User: The target is a restriction endonuclease type IV Mrr domain-containing protein from Ignavibacteriota.

Target sequence: MNTDRRRDVDLLIEEFWKKGYLTLYRKFGTYLPEPSNIGEFEVDVIAKLKDNFAIGITLSDQDFKDSSFIKNKLSYLAQRQTRGSNKKVQLFVGVSLLNLKYAKTLLDELDPETKKNIKLFPITDKPDLLIRKENRAEKILFS

Starting minibinder: SSEAKRYIRRRLQENFRELMKLADKAQGEGISDEEREEIVKEMKKIAESFLKEIEKEFPGEKEIVSAVKELVEAVLSRYISVIEFTPN

Backbone model:
């Protein structure tokens, strides 16, 4: 249960690293702090690339049982802006392959400008070697 | 030991925050390739100095020291990769 959610967040964060983002906050953090809610919504990742901020969430099978809640969360998070520059904050959403088509359907029901600010990522089952090394060391040091 | 882990966790967090600040600087507007390389050298120095500190402070804690080394190397590798892969 927690292991599956941590794995999903680890895999989402790997996509952030591939795009050059520095992770500032993450759920299940050891050496990084955990994110606060944004509005009423829990988030899994807050990251930045230069002056551009991004929010990351993962959606489980359970989350998809309440499509209205998901659409409200997506719409709210995708409309965030930085206070100083008023730049839009990019929203990244990790979903399983089984939920990818349904997630796309829900995105299509959002306002088009909001939808453009959302990027879906399919979450695979395998963390890469670097993630595994980090997790092993973290278990020794932070357990 | 429990006390060793507590010290190490605090120092890890401090050093990783410093590495993150340097990575952020390396992604800054107008940074030259030479400036970026100097930042990477500084990041490596910070990581090496921290590992020497831990080896000196806890010479009998071999499993803990090995874990610190693994974690520092992984995190440093990620920050360097991010700096070198910043899209234009």
């Amino acid at each position: 249960m927690n292991t599956d959610r941590r794995r999903d967040v680890d895999l989402l964060i790997e996509e952030f690293w591939k795009k050059g983002y520095l992770t500032l906050y993450r759920k299940f953090g050891t050496y990084l702090p955990e994110p606060s809610n944004i509005g009423e919504f829990e988030v899994d990742v807050i990251a930045k690339l230069k002056d551009n901020f991004a929010i990351g969430i993962t959606l489980s099978d359970q989350d998809f049982k309440d499509s209205s809640f998901i659409k409200n969360k997506l719409s709210y998070l995708a409309q965030r802006q930085t206070r100083g520059s008023n730049k839009k904050v990019q929203l990244f959403v990790g979903v399983s392959l089984l939920n990818l088509k349904y997630a796309k359907t829900l995105l299509d029901e959002l306002d088009p400008e909001t939808k453009k600010n959302i990027k879906l990522f399919p979450i695979t089952d395998k963390p890469d070697l670097l993630i595994r090394k980090e997790n092993r060391a973290e278990k020794i040091l932070f357990s | 030991s429990s006390e060793a882990k507590r010290y190490i966790r605090r120092r890890l967090q401090e050093n990783f925050r410093e590495l993150m600040k340097l990575a952020d600087k390396a992604q800054g507007e107008g940074i030259s390739d030479e400036e970026r390389e100097e930042i990477v050298k500084e990041m490596k120095k910070i990581a090496e100095s921290f590992l020497k500190e831990i080896e000196k402070e806890f010479p009998g804690e071999k499993e803990i020291v090995s874990a610190v080394k693994e974690l520092v190397e992984a995190v440093l590798s990620r920050y360097i990769s991010v700096i070198e892969f910043t899209p234009n």

All structures and binding effects here are computed rather than measured, and may be mistaken.

The first candidate changes binder Lys5 to Met and Asp24 to Phe, both in helix 1. Lys5 hydrogen-bonds to the backbone of target Ile140, and Asp24 forms a salt bridge with target Lys48. Do these replacements damage the interface?

Expert: Yes, predicted binding suffers badly, and no reliable pose emerges. Neither new side chain can replicate the old polar interaction, though either could be responsible. The starting design remains the current lead.

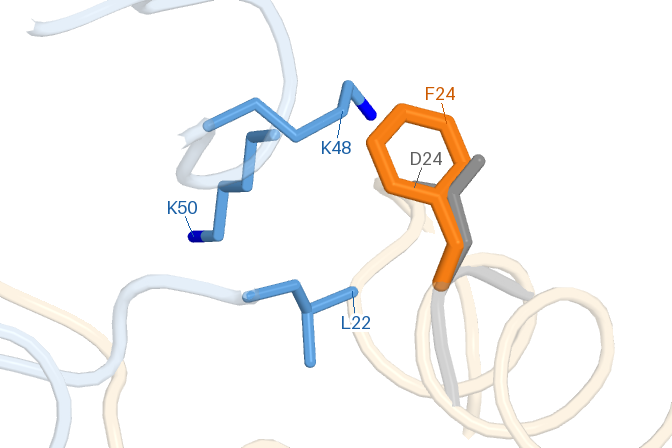
Asp24 to Phe, overlaid on the earlier pose near target Leu22, Lys48 and Lys50, with the old side chain gray, the new orange and target residues blue. Dashes in these pictures mark polar contacts in a single prediction; the discussion ignores those that don't recur across predictions.

User: Binder Leu71, in helix 3, rests against target Tyr31, Glu134 and Glu138. Should Leu71 to Met be avoided?

Expert: Yes, predicted binding drops. Methionine keeps Glu138 and reaches Ala137, Leu141 and Phe142, but leaves Tyr31 and Glu134. Branched leucine probably fills that space better.

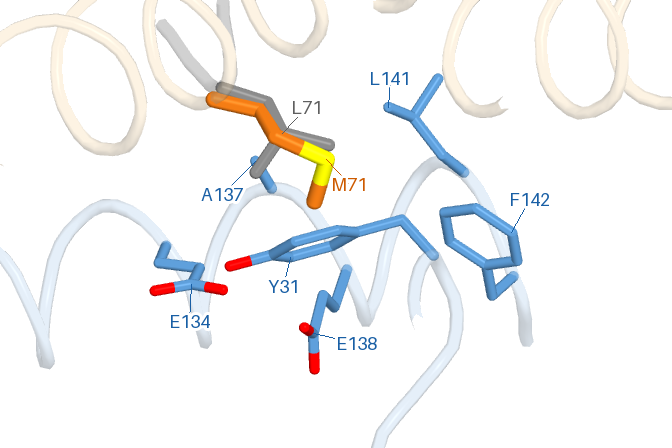
Leu71 to Met among target Tyr31, Glu134, Ala137, Glu138, Leu141 and Phe142.

User: Binder Ala74, in helix 3, touches target Leu130. Is the effect of Ala74 to Gln positive, negative or null?

Expert: Negative, in the model. Glutamine lies against target Glu134 instead, and binder Leu71 loses that contact. A long polar side chain may crowd its neighbour while leaving the leucine uncovered.

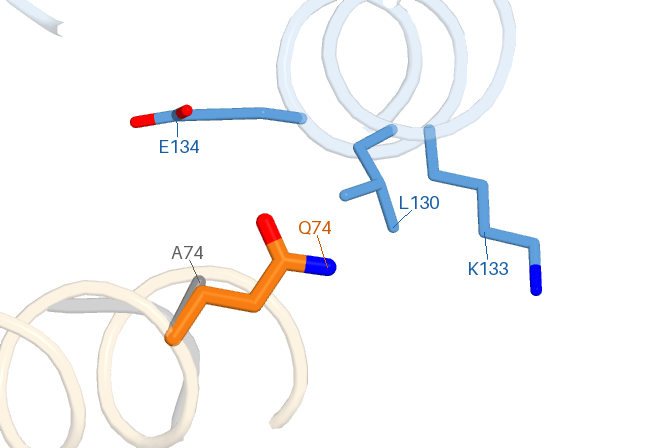
Ala74 to Gln near target Leu130, Lys133 and Glu134.

User: Binder Gln13, in helix 1, hydrogen-bonds to the target's Thr30 backbone and touches Tyr31. Binder Glu70, in helix 3, pairs with target Arg136. How would you categorise Gln13 to Arg with Glu70 to Gln?

Expert: As affinity-enhancing, by prediction, so this becomes the current lead. Arg13 keeps glutamine's contacts, while Gln70 gives up the salt bridge and only grazes target Lys133 and Ala137. The contacts don't explain the gain.

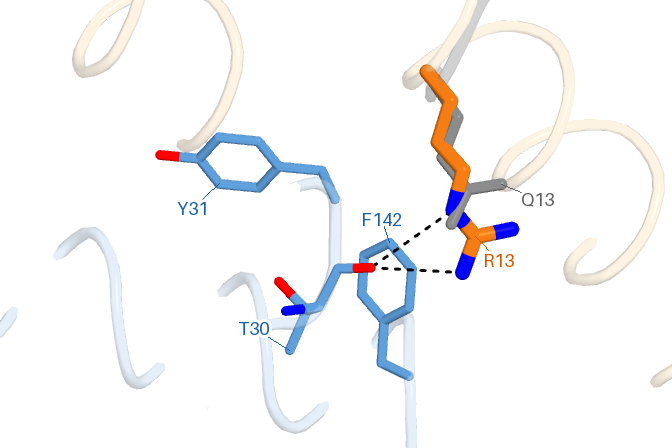
Gln13 to Arg beside target Thr30, Tyr31 and Phe142.

User: Binder Val75, in helix 3, sits against target Tyr31. Does binding survive Val75 to Met intact?

Expert: No, it is predicted to weaken. Methionine adds target Trp17, and binder Leu71 picks up target Ala137 and Leu141. The longer chain may disturb a snug fit despite touching more.

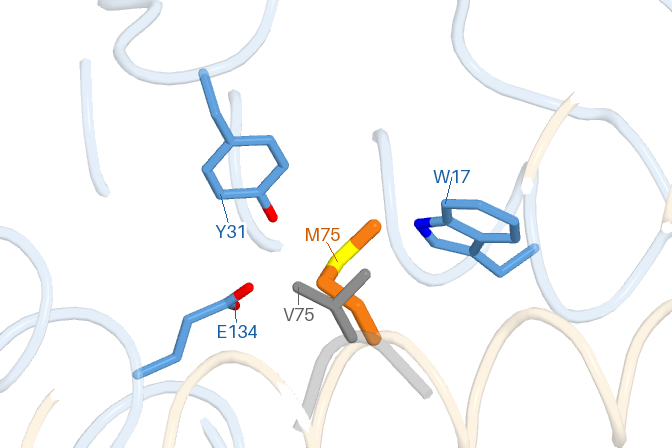
Val75 to Met near target Trp17, Tyr31 and Glu134.

User: In helix 3, binder Ala67 nestles against target Ala137, Ile140 and Leu141, while Arg78 forms salt bridges with target Glu14 and Glu134 and touches Trp17 and Leu130. Binder Thr86, in a loop, brushes target Gly20 and Leu49. Do Ala67 to Leu, Arg78 to Tyr and Thr86 to Asn harm the interface?

Expert: Yes, binding likely suffers severely, and the model cannot place the binder with confidence. Tyrosine lacks the charge those glutamates favor, and leucine may overfill alanine's space, but their effects can't be separated.

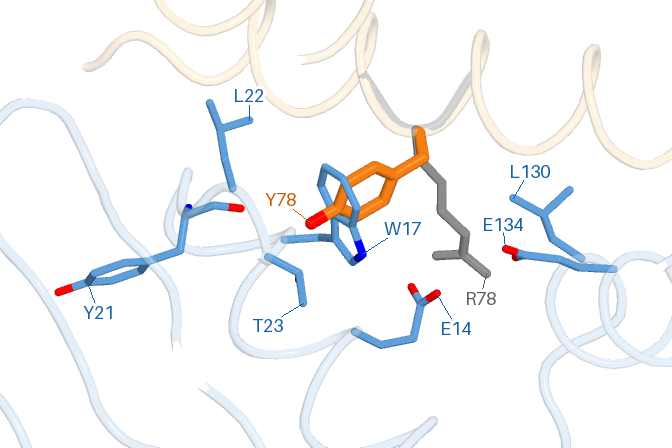
Arg78 to Tyr, overlaid on the earlier pose near target Glu14, Trp17, Leu130 and Glu134.

User: Binder Asp24 pairs with target Lys48, Leu71 meets target Tyr31, Glu134 and Glu138, and Tyr79, in helix 3, covers target Trp17 and Leu22. Should Asp24 to Glu, Leu71 to Pro and Tyr79 to Trp be avoided?

Expert: As a set, yes: predicted binding falls sharply, with no dependable pose. Proline is a natural suspect because it disrupts helices, though the other replacements may contribute.

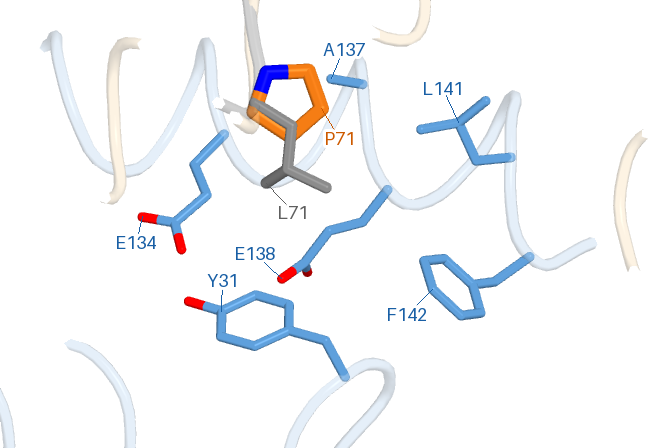
Leu71 to Pro, overlaid on the earlier pose near target Tyr31, Glu134 and Glu138.

User: Binder Phe85, at the end of helix 3, has no consistent target contact. Is Phe85 to Leu positive, negative or null for affinity?

Expert: Positive, as predicted, and it joins the current lead. Leucine settles against target Lys18, perhaps fitting along the lysine's hydrocarbon stem more easily than a rigid ring.

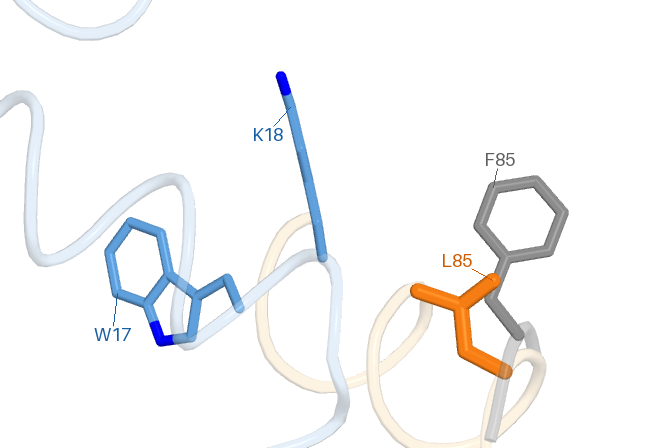
Phe85 to Leu beside target Trp17 and Lys18.

User: In helix 3, binder Gln70 now skims target Lys133, Arg136 and Ala137, Ala74 skims Leu130 and Glu134, and Val82 touches Gly20. Which category fits Gln70 to Glu, Ala74 to Val and Val82 to Ala?

Expert: Affinity-enhancing, in the prediction, and all three enter the current lead. Glu70 regains the Arg136 salt bridge and touches Lys133. Val74 meets Leu130 and Lys133, while binder Arg78 leaves Leu130. Ala82 fits against target Trp17 and Gly20. Charge pairing and compact nonpolar packing could both help, but no replacement can be credited individually.

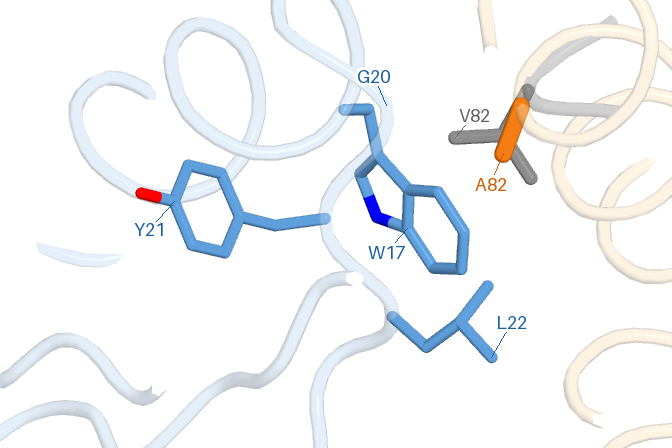
Val82 to Ala near target Trp17, Gly20, Tyr21 and Leu22.

User: Binder Val68, in helix 3, contacts target Leu141. Does binding come through Val68 to Leu intact?

Expert: Yes, predicted binding is about the same. Leucine keeps Leu141, which binder Leu71 now also touches. Either aliphatic side chain seems adequate, and the current lead keeps valine.

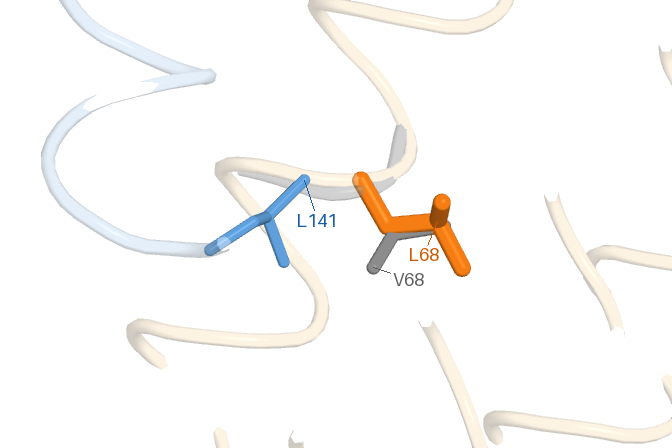
Val68 to Leu against target Leu141.

User: Binder Glu70 engages target Lys133 and Arg136, Val75 meets Tyr31, and Leu85 meets Lys18. Would Glu70 to Gln, Val75 to Ala and Leu85 to Tyr damage the interface?

Expert: Yes, predicted binding suffers greatly. The salt bridge goes, Ala75 hardly reaches Tyr31, Tyr85 shifts to target Lys19, and binder Pro87 loses its backbone hydrogen bond to target Lys50. Gln70 featured in an earlier improvement, so the other replacements or the combination may matter more.

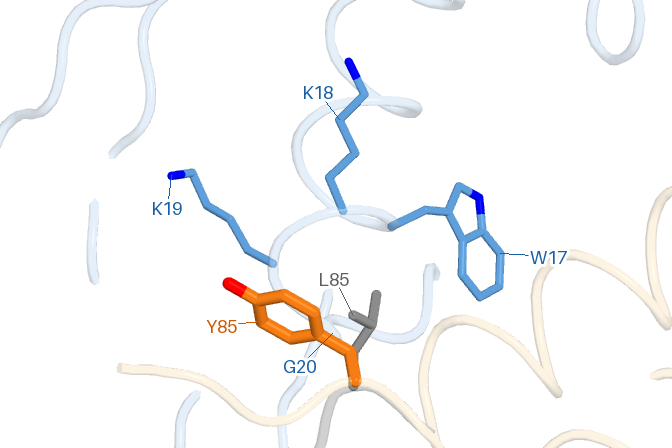
Leu85 to Tyr near target Trp17, Lys18, Lys19 and Gly20.

User: Binder Ile64, in helix 3, only grazes target Ile140 and Leu141. Should Ile64 to Leu be avoided?

Expert: Not necessarily; it is predicted to be neutral and isn't carried forward. Leucine touches the same residues just as lightly, so branching probably matters little here.

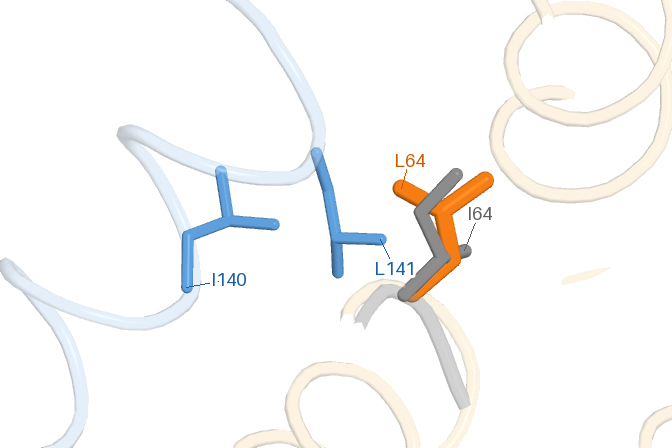
Ile64 to Leu near target Ile140 and Leu141.

User: Binder Gln27, in helix 1, hydrogen-bonds to the target's Gly20 backbone and leans on Leu22. Is Gln27 to Asn positive, negative or null?

Expert: Negative for computed affinity. Asparagine loses the hydrogen bond and only brushes target Leu22 and Lys50, although binder Thr86 gains Leu49 and Lys50. The shorter amide probably cannot reach the backbone.

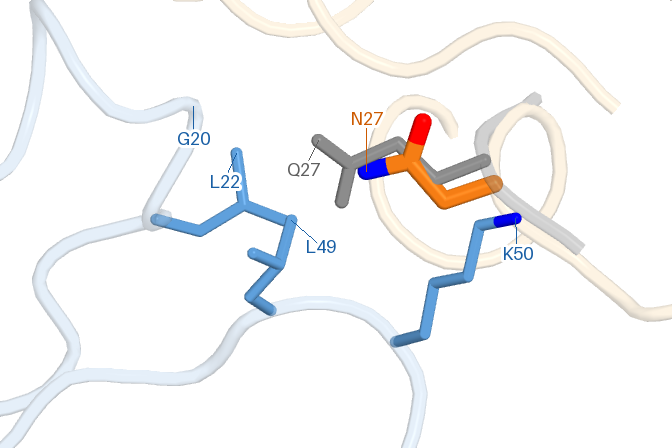
Gln27 to Asn near target Gly20, Leu22, Leu49 and Lys50.

User: Binder Phe16, in helix 1, lies against target Tyr31, while Arg36 and Lys45, in helix 2, make no lasting target contact. How would you class Phe16 to Leu, Arg36 to Lys and Lys45 to Arg?

Expert: As affinity-neutral in the model, so the current lead stands. Leu16 still meets Tyr31, and the helix 2 replacements keep their charge and stay off the interface.

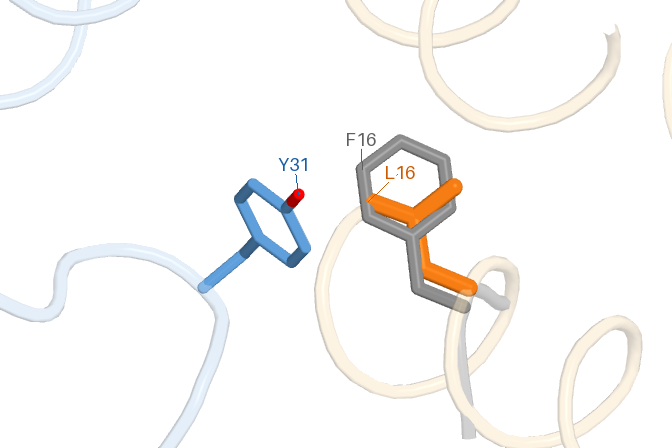
Phe16 to Leu beside target Tyr31.

User: Binder Met20, in helix 1, lightly touches target Leu22, Thr23 and Leu24, while Glu34, in helix 2, has no stable target contact. Does binding survive Met20 to Leu with Glu34 to Lys?

Expert: Yes, likely intact, though neither is adopted. Leu20 sits more firmly against both target leucines, with no clear benefit. Lys34 stays clear of the target, which may explain why reversing the charge is tolerated.

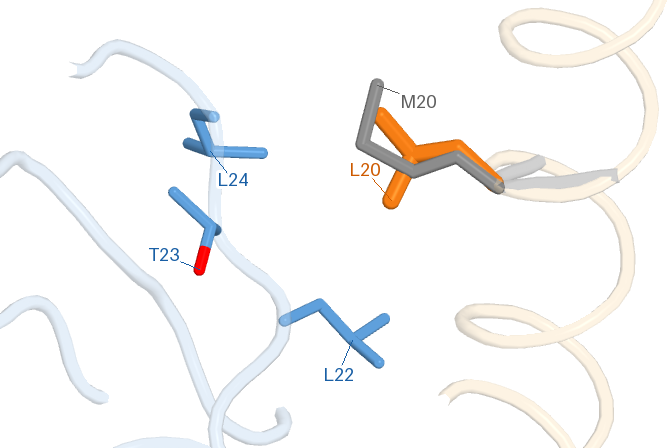
Met20 to Leu near target Leu22, Thr23 and Leu24.

User: Does Phe16 to Leu alone, at the binder's contact with target Tyr31, hurt the interface?

Expert: No, binding likely holds. Leucine keeps that contact, suggesting that hydrophobic bulk suffices without an aromatic ring. The current lead retains phenylalanine.

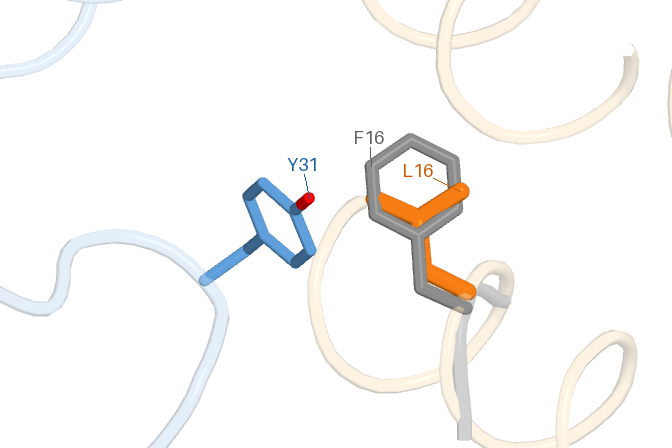
Phe16 to Leu on its own against target Tyr31.

User: Binder Asp24 pairs with target Lys48, Ser66 in helix 3 has no regular target contact, and Ala82 meets target Trp17 and Gly20. Should Asp24 to Ile, Ser66 to Ala and Ala82 to Gly be avoided?

Expert: Together, yes; predicted binding declines. Ile24 touches Lys48 without a salt bridge, Ala66 stays off the target, and Gly82 just grazes Gly20. Target Leu22 loses binder Tyr79 but gains Met20. Lost charge pairing and glycine's flexibility are both plausible causes.

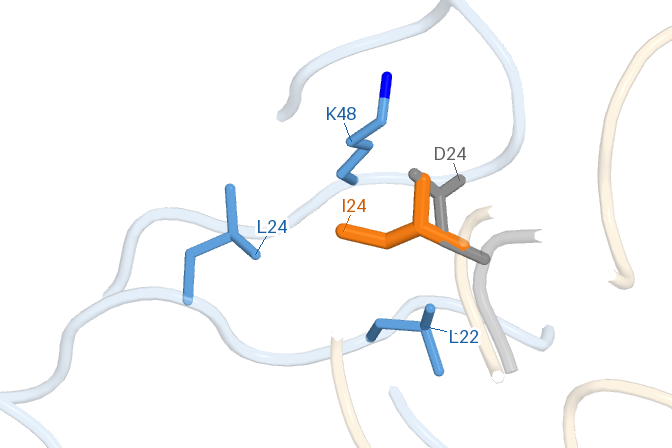
Asp24 to Ile near target Leu22, Leu24 and Lys48.

User: Which design comes out best?

Expert: The current lead, carrying Gln13 to Arg, Ala74 to Val, Val82 to Ala and Phe85 to Leu, with Glu70 restored. It is predicted to bind far better than the starting design, with a confidently modelled interface.

Final sequence: SSEAKRYIRRRLRENFRELMKLADKAQGEGISDEEREEIVKEMKKIAESFLKEIEKEFPGEKEIVSAVKELVEVVLSRYISAIELTPN

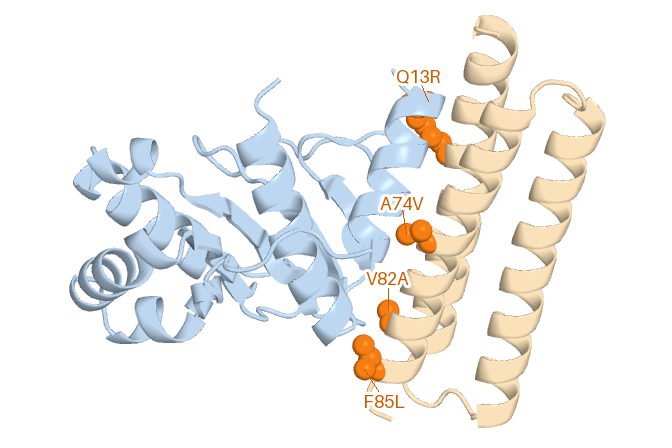
The final complex, with the target pale blue, the binder pale orange and side chains differing from the start as orange spheres.

User: What does this target want from a binder?

Expert: The predictions favor closely fitting nonpolar side chains on helix 3: Leu71 and Val75 at target Tyr31, and Leu85 at Lys18. The best design also sets Ala67 against target Ala137, Ile140 and Leu141, Val74 against Leu130, and Tyr79 and Ala82 against Trp17, though these were never tested singly.

They also favor keeping polar partners for the target's backbone: binder Lys5, Arg9, Arg13 and especially Gln27, whose length appears to matter. Binder Asp24, Glu70 and Arg78 complement target Lys48, Arg136 and the Glu14 and Glu134 pair, respectively, although their individual worth is uncertain.

Leucine looks acceptable at binder positions 16, 20, 64 and 68. The predictions argue against methionine at 71 or 75, glutamine at 74, asparagine at 27 and, less directly, proline within helix 3. Extra contacts alone do not reliably improve predicted binding.